# Editing a nanobody against an Aquificota nucleotidyltransferase substrate-binding protein

The target is a nucleotidyltransferase substrate-binding protein from Aquificota. The site of interest spans helices and their adjoining loops, with a mix of charged, polar and hydrophobic side chains.

Target sequence: MEKFARSFERFKKAYRKFEEVVNNPFLPDIFKDEFLIEITTKRFEYTYEALWKTIKEFLRLRGLECNSPKSCFKEAFKEGLITTEYEEVIFDMIVLRNNLVHVYDEEMAKEIYSKIEQDKFLKAFKTIINKIEEIIQNGV

Starting nanobody: DVQLQASGGGSVQAGGSLRLSCVASQNFFIGFPVGWYRQVPGSQRERVALIRRGRVFLAGSVEGRFTISRDNAKNSIYLQMNNLKPEDSAVYYCRAYRIGRYWGQGTQVTVSS

Numbering is sequential along each chain and follows no antibody scheme. All structures and binding effects here are computed by a model, not measured. Each candidate edits the best nanobody so far, called the parent, and replaces it only by ranking higher.

## CDR3 at positions 99 and 100

The first candidate changes isoleucine 99 to glycine and glycine 100 to serine. Neither original residue has assignable contacts, because the model cannot reliably place the starting nanobody. The pair ranks higher and is carried forward. Gly99 hydrogen bonds through its backbone to target Asp33, while Ser100 has no consistent partner. Removing a bulky side chain may let the loop approach, though neither edit is tested alone.

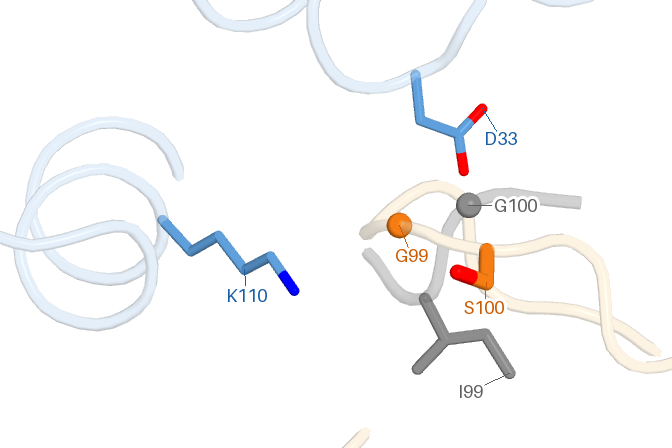
Isoleucine 99 to glycine and glycine 100 to serine, with old side chains gray, new ones orange, and target Asp33 and Lys110 blue. The close-ups each come from a single predicted structure, whose polar contacts are dashed; some don't hold up in repeat predictions, and the text doesn't count them.

## The central contacts of CDR1 and CDR2

Next, phenylalanine 32 to asparagine is paired with phenylalanine 57 to tyrosine. In CDR1, Phe32 lies against target Lys110, Tyr113 and Ser114; in CDR2, Phe57 rests on target Pro25. This candidate ranks far lower and has no dependable placement. A small amide probably cannot cover the surface that the Phe32 ring does.

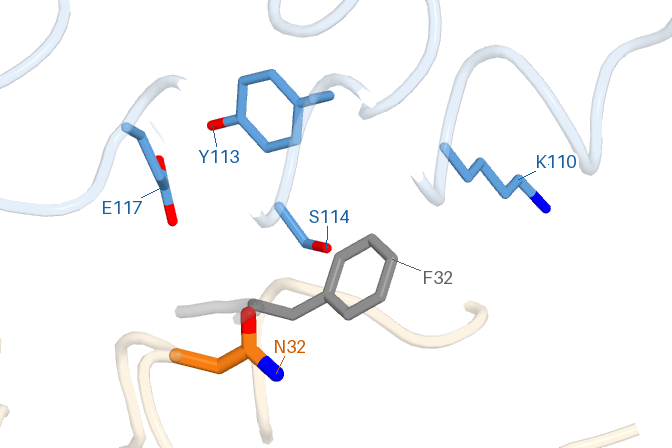
Phenylalanine 32 to asparagine, with target Lys110, Tyr113, Ser114 and Glu117.

Another candidate combines phenylalanine 32 to asparagine with leucine 58 to tyrosine, replacing the same ring and a leucine with no regular target contact. By the model, it is much less likely to bind. Suspicion falls on the shared edit at position 32, although Tyr58 could contribute.

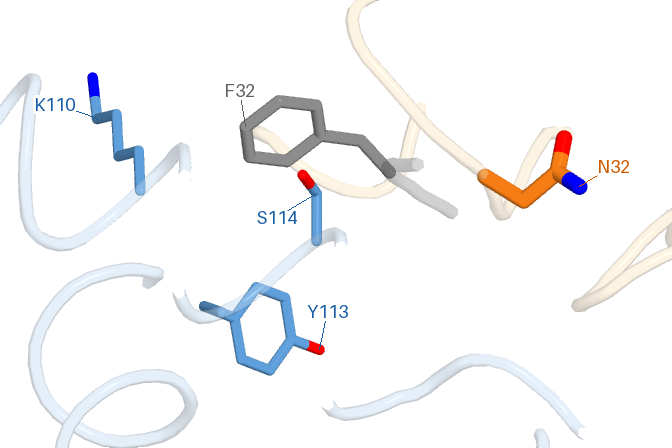
Phenylalanine 32 to asparagine, beside target Lys110, Tyr113 and Ser114.

Within CDR2, arginine 52 to lysine comes with arginine 53 to leucine. Arg52 hydrogen bonds to the target's Val21 backbone, touches its Val22 and forms a salt bridge with its Glu117. Arg53 lies along target Val22, Glu117 and Asp119, hydrogen bonding to Asn23 and the Glu117 backbone and pairing with the Asp119 charge. The ranking falls steeply, plausibly because so much of this polar network is disturbed.

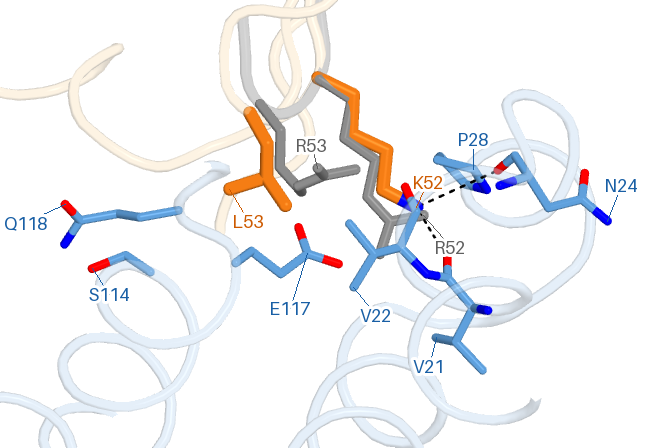
Arginine 52 to lysine and arginine 53 to leucine, with target Val21, Val22, Glu117 and Gln118.

Phenylalanine 32 to tryptophan with arginine 52 to methionine alters both the ring on target Tyr113 and the partner of target Glu117. The result ranks far below the parent. Methionine cannot form a salt bridge and tryptophan may be too large, but there is no trustworthy structure to check.

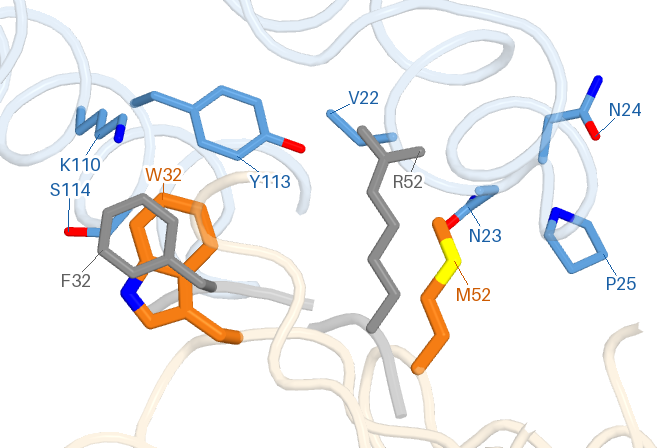
Arginine 52 to methionine and phenylalanine 32 to tryptophan, with target Val22, Lys110 and Tyr113.

Arginine 52 to lysine is then combined with tyrosine 97 to phenylalanine, whose original CDR3 ring sits against target Pro28 and Asp33. Predicted binding becomes much less likely. Both edits look conservative, so retaining a charge and a ring is apparently not enough.

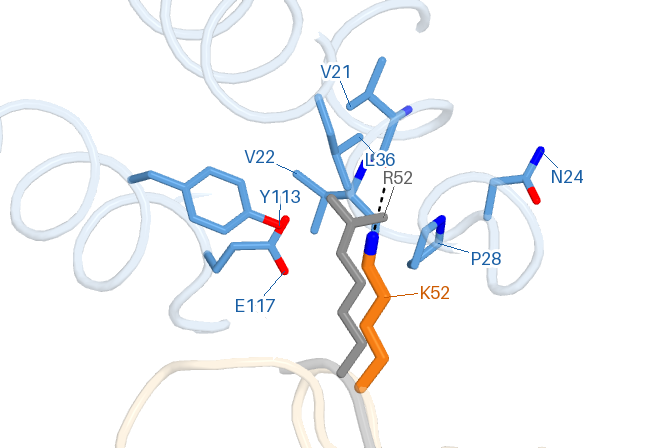
Arginine 52 to lysine, with target Val21, Val22, Pro28 and Glu117.

Proline 33 to valine, on its own, replaces a CDR1 residue that leans on target Tyr113. It ranks far lower, and the model settles on no binding position. Proline restricts the backbone, which may hold CDR1 in the shape this parent needs.

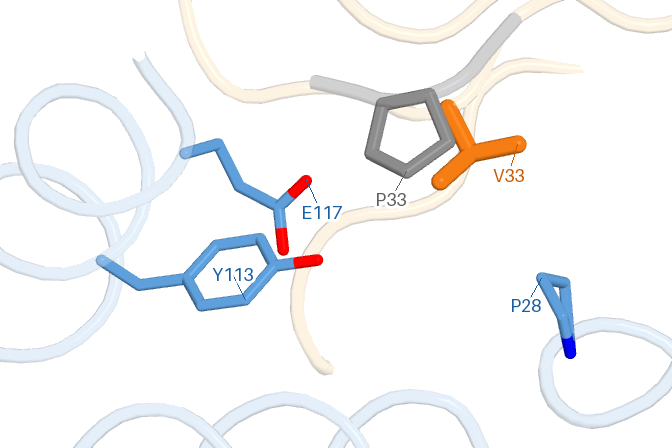
Proline 33 to valine, overlaid on the parent's pose with target Pro28, Tyr113 and Glu117.

A broader candidate changes glycine 31 to asparagine, arginine 52 to alanine, arginine 95 to lysine and glycine 99 to tyrosine. Gly31 grazes target Ser114 and Glu117, and Arg52 pairs with the latter. Arg95 and Gly99 engage target Asp33 by salt bridge and backbone hydrogen bond, respectively. Together the edits rank much lower. Disturbing the partners of both acidic residues is a likely cause, though no single edit can be blamed.

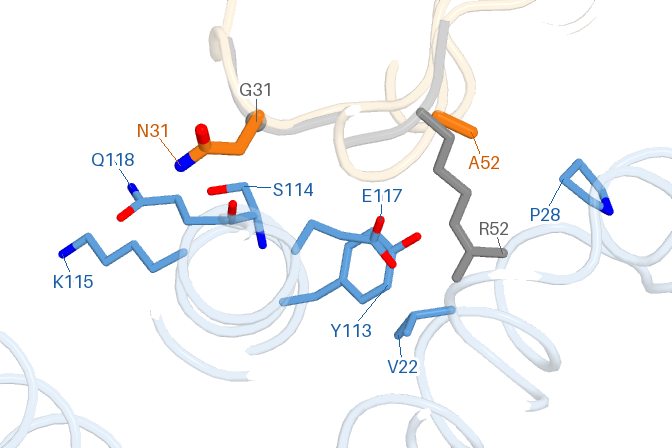
Arginine 52 to alanine and glycine 31 to asparagine, overlaid on the parent's pose with target Val22, Ser114 and Glu117.

Arginine 52 to lysine now appears alone, at the contact with target Val21, Val22 and Glu117. The model finds it far less likely to bind, so this edit could account for both earlier pairs containing it. This parent seems to need arginine's reach or its broad hydrogen bonding group.

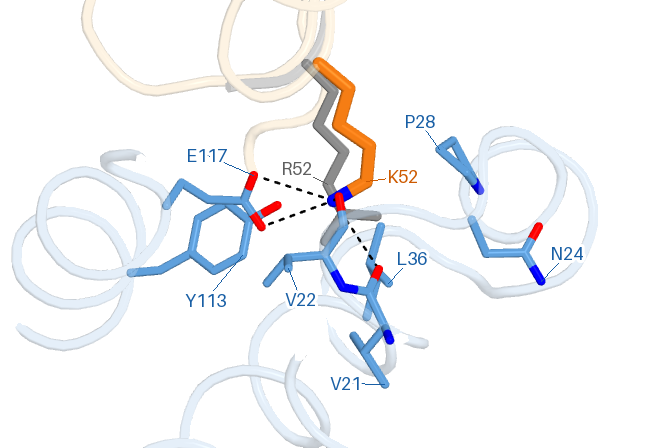
Arginine 52 to lysine, among target Val21, Val22, Asn24 and Glu117.

## Around the target's Pro25 and Tyr113

Phenylalanine 57 to leucine and tyrosine 97 to phenylalanine alter the ring on target Pro25 and the ring on target Pro28 and Asp33. The candidate ranks lower, though it still docks. Leu57 touches target Pro25 and Phe26, and Phe97 keeps the old ring's neighbours. Elsewhere, binder Leu50 slides from target Pro25 to Pro28, and binder Arg47 loses its hydrogen bond to the Pro25 backbone. The new contacts may not make up for that rearrangement.

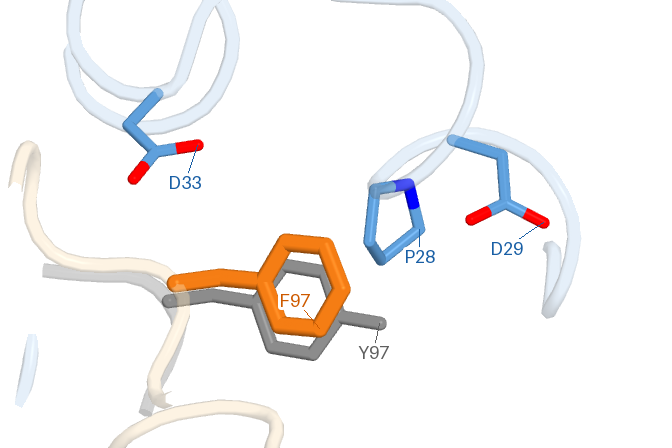
Tyrosine 97 to phenylalanine, with target Pro28, Asp29 and Asp33.

Phenylalanine 32 to asparagine, by itself, removes the ring against target Lys110, Tyr113 and Ser114. Its rank is far lower, supporting the idea that this parent relies on that packing.

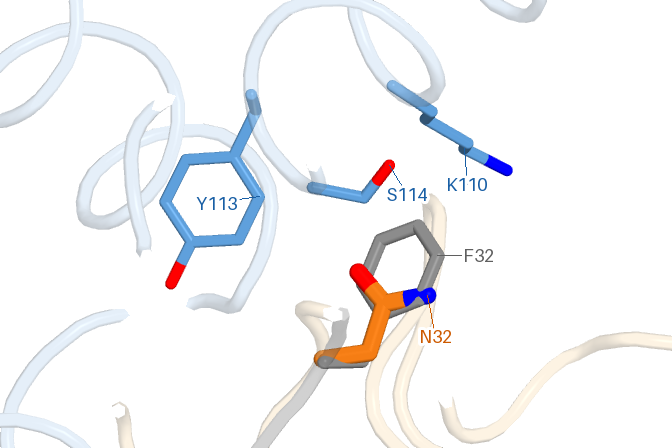
Phenylalanine 32 to asparagine, overlaid on the parent's pose with target Lys110, Tyr113 and Ser114.

Leucine 50 to tyrosine and glycine 99 to alanine enlarge a residue touching target Pro25 and one whose backbone bonds to target Asp33. By the model, binding is much less likely. Crowding at either position is possible, but no reliable complex emerges to show it.

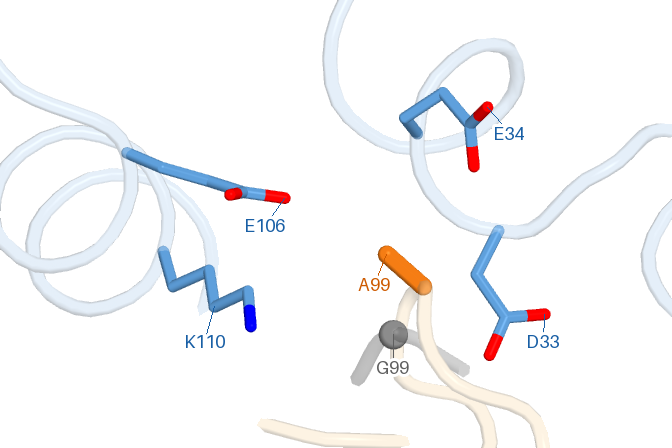
Glycine 99 to alanine, overlaid on the parent's pose with target Asp33, Glu34, Glu106 and Lys110.

The next candidate combines phenylalanine 32 to asparagine, proline 33 to valine, arginine 52 to lysine and valine 56 to proline. Phe32 and Pro33 both touch target Tyr113, Arg52 engages target Val21, Val22 and Glu117, and Val56 has no stable contact. This combination ranks higher and becomes the parent.

The nanobody shifts on the target. Val33 and Lys52 now meet target Pro25, and Lys52 also bonds to the target's Val22 backbone and pairs with its Glu117. Binder Arg47 and Leu50 reach target Phe26, and binder Tyr37 reaches target Asp29. Neither Asn32 nor Pro56 has a consistent partner. Three of these edits rank far lower alone, so their value apparently depends on the new arrangement. Pro56 might reshape CDR2, but no candidate isolates it.

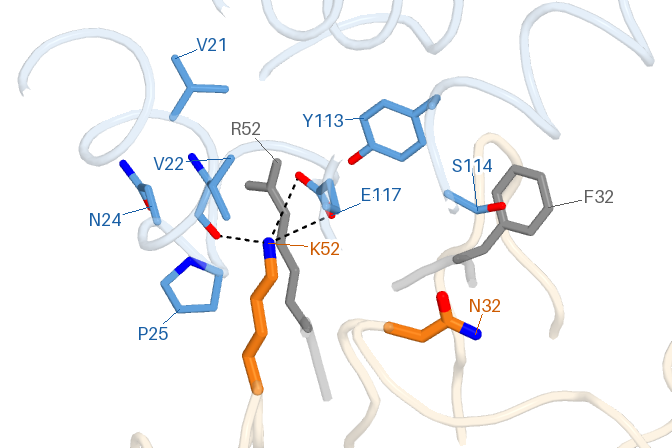
Arginine 52 to lysine and phenylalanine 32 to asparagine, with target Val22, Pro25, Tyr113 and Glu117.

## The acidic patches and their neighbours

On this parent, glycine 31 to asparagine joins arginine 98 to histidine, glycine 99 to serine and arginine 101 to lysine. Gly31 only brushes target Glu117, as Arg98 and Gly99 do the area around target Lys110 and Tyr113. Arg101 bonds to the backbone of target Pro28 and Phe31 and forms a salt bridge with target Asp33. The candidate ranks far lower. Lysine may be unable to reproduce the Arg101 network, though the other edits could matter too.

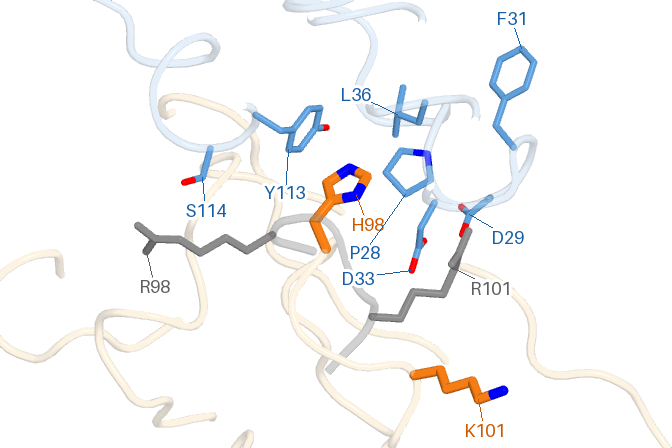
Arginine 101 to lysine and arginine 98 to histidine, overlaid on the parent's pose with target Pro28, Phe31, Asp33 and Tyr113.

Arginine 53 to leucine replaces a side chain that hydrogen bonds to target Asn23 and the Glu117 backbone and pairs with target Asp119. The model rates it more likely to bind, and the edit is kept. Leu53 simply rests against target Gln118, so the contacts do not explain the gain. Possibly the arginine's polar bonds offer little over those it would make with water.

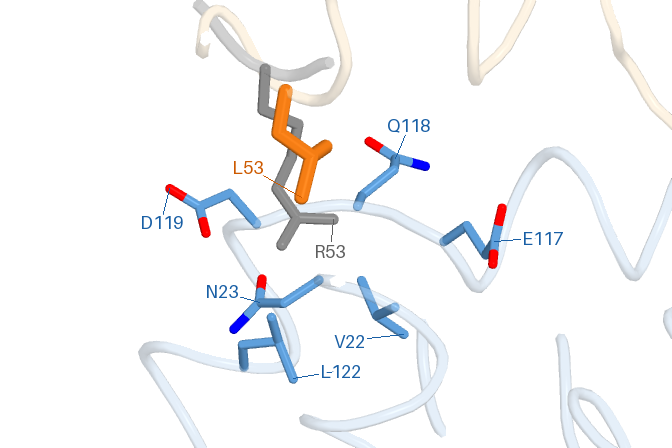
Arginine 53 to leucine, with target Asn23, Glu117, Gln118 and Asp119.

Another candidate changes asparagine 32 to histidine, valine 33 to tyrosine, leucine 53 to arginine and tyrosine 97 to phenylalanine. In this parent, Asn32 bonds to the target's Ser114 backbone, Val33 touches its Pro25 and Leu53 its Gln118. Tyr97 nestles among target Pro28, Asp33, Leu36 and Tyr113, hydrogen bonding to Asp33. The rank drops sharply. Added bulk in CDR1, the missing hydroxyl at position 97 and the reversal at position 53 could each contribute.

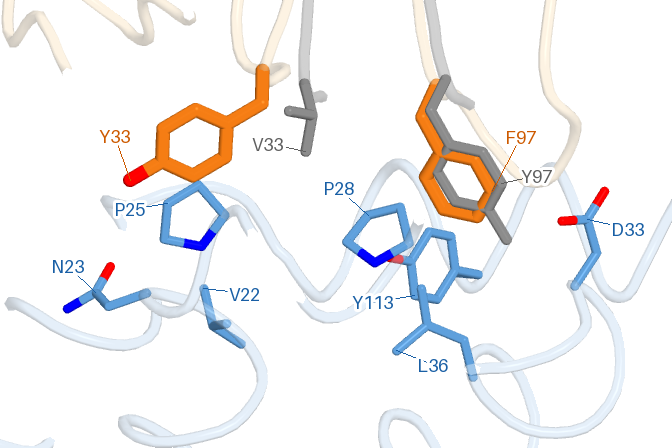
Tyrosine 97 to phenylalanine and valine 33 to tyrosine, with target Pro25, Pro28, Asp33 and Tyr113.

Arginine 95 to isoleucine changes a residue whose salt bridge is now with target Asp29. This single edit ranks far lower and leaves the placement uncertain. A short, branched hydrocarbon cannot pair with aspartate, which suggests that this charge contact matters.

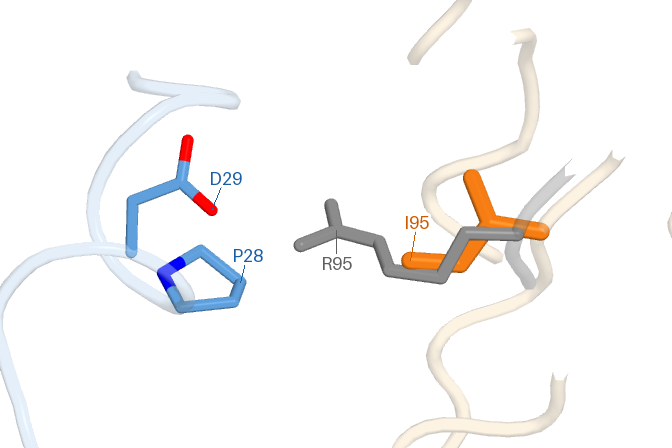
Arginine 95 to isoleucine, with target Pro28 and Asp29.

Glycine 31 to phenylalanine is paired with phenylalanine 57 to tyrosine. Gly31 has no persistent contact here, while Phe57 lies on target Pro25 and Phe26. The candidate ranks higher, and both edits stay. Tyr57 keeps that packing and adds a hydrogen bond to the target's Asn23 backbone, while binder Asn32 gains contact with target Tyr113. The new hydroxyl is a plausible cause, and its earlier poor showing came alongside an edit that ranked far lower alone. Binder Phe31 has no regular partner but could act indirectly.

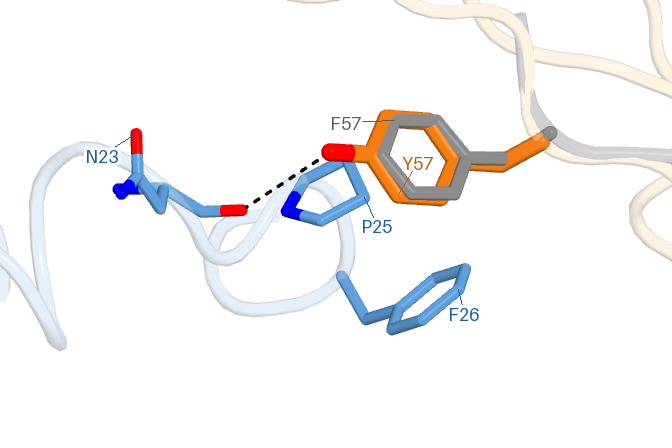
Phenylalanine 57 to tyrosine, with target Asn23, Pro25 and Phe26.

## The whole interface

That candidate is the best overall, ranking far above the start with a confidently predicted interface. It carries Phe31, Asn32, Val33, Lys52, Leu53, Pro56, Tyr57, Gly99 and Ser100.

Final nanobody: DVQLQASGGGSVQAGGSLRLSCVASQNFFIFNVVGWYRQVPGSQRERVALIKLGRPYLAGSVEGRFTISRDNAKNSIYLQMNNLKPEDSAVYYCRAYRGSRYWGQGTQVTVSS

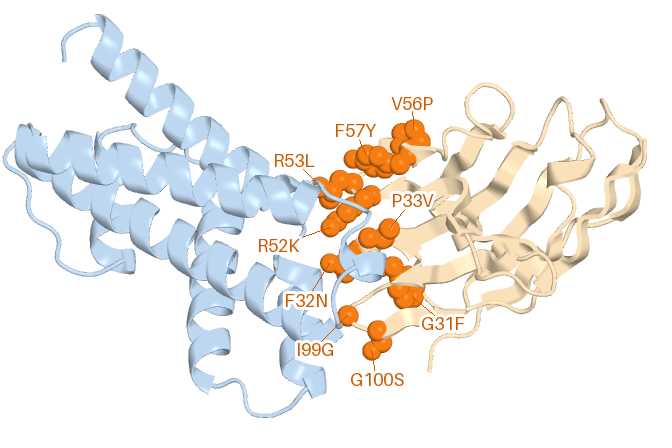
The final complex, with the target pale blue, the binder pale orange and side chains that differ from the start as orange spheres.

The predictions favor positive side chains facing particular target acids: Arg47 and Arg95 at Asp29, Arg101 at Asp33, and Lys52 at Glu117. They also favor nonpolar cover for the target's Pro25 and Phe26 loop, supplied by binder Val33, Leu50 and the Tyr57 ring. Tyrosine suits binder positions 57 and 97, where it both packs and hydrogen bonds, while leucine is preferred to arginine at 53.

By the model, it is best to avoid removing the charge at binder position 95 and, on evidence from combined edits only, neutralizing 52, enlarging Gly99 or dropping the Tyr97 hydroxyl. Positions 32, 33 and 52 are best treated as a set: the predictions favor asparagine, valine and lysine there when they arrive together with Pro56, and disfavor introducing each alone.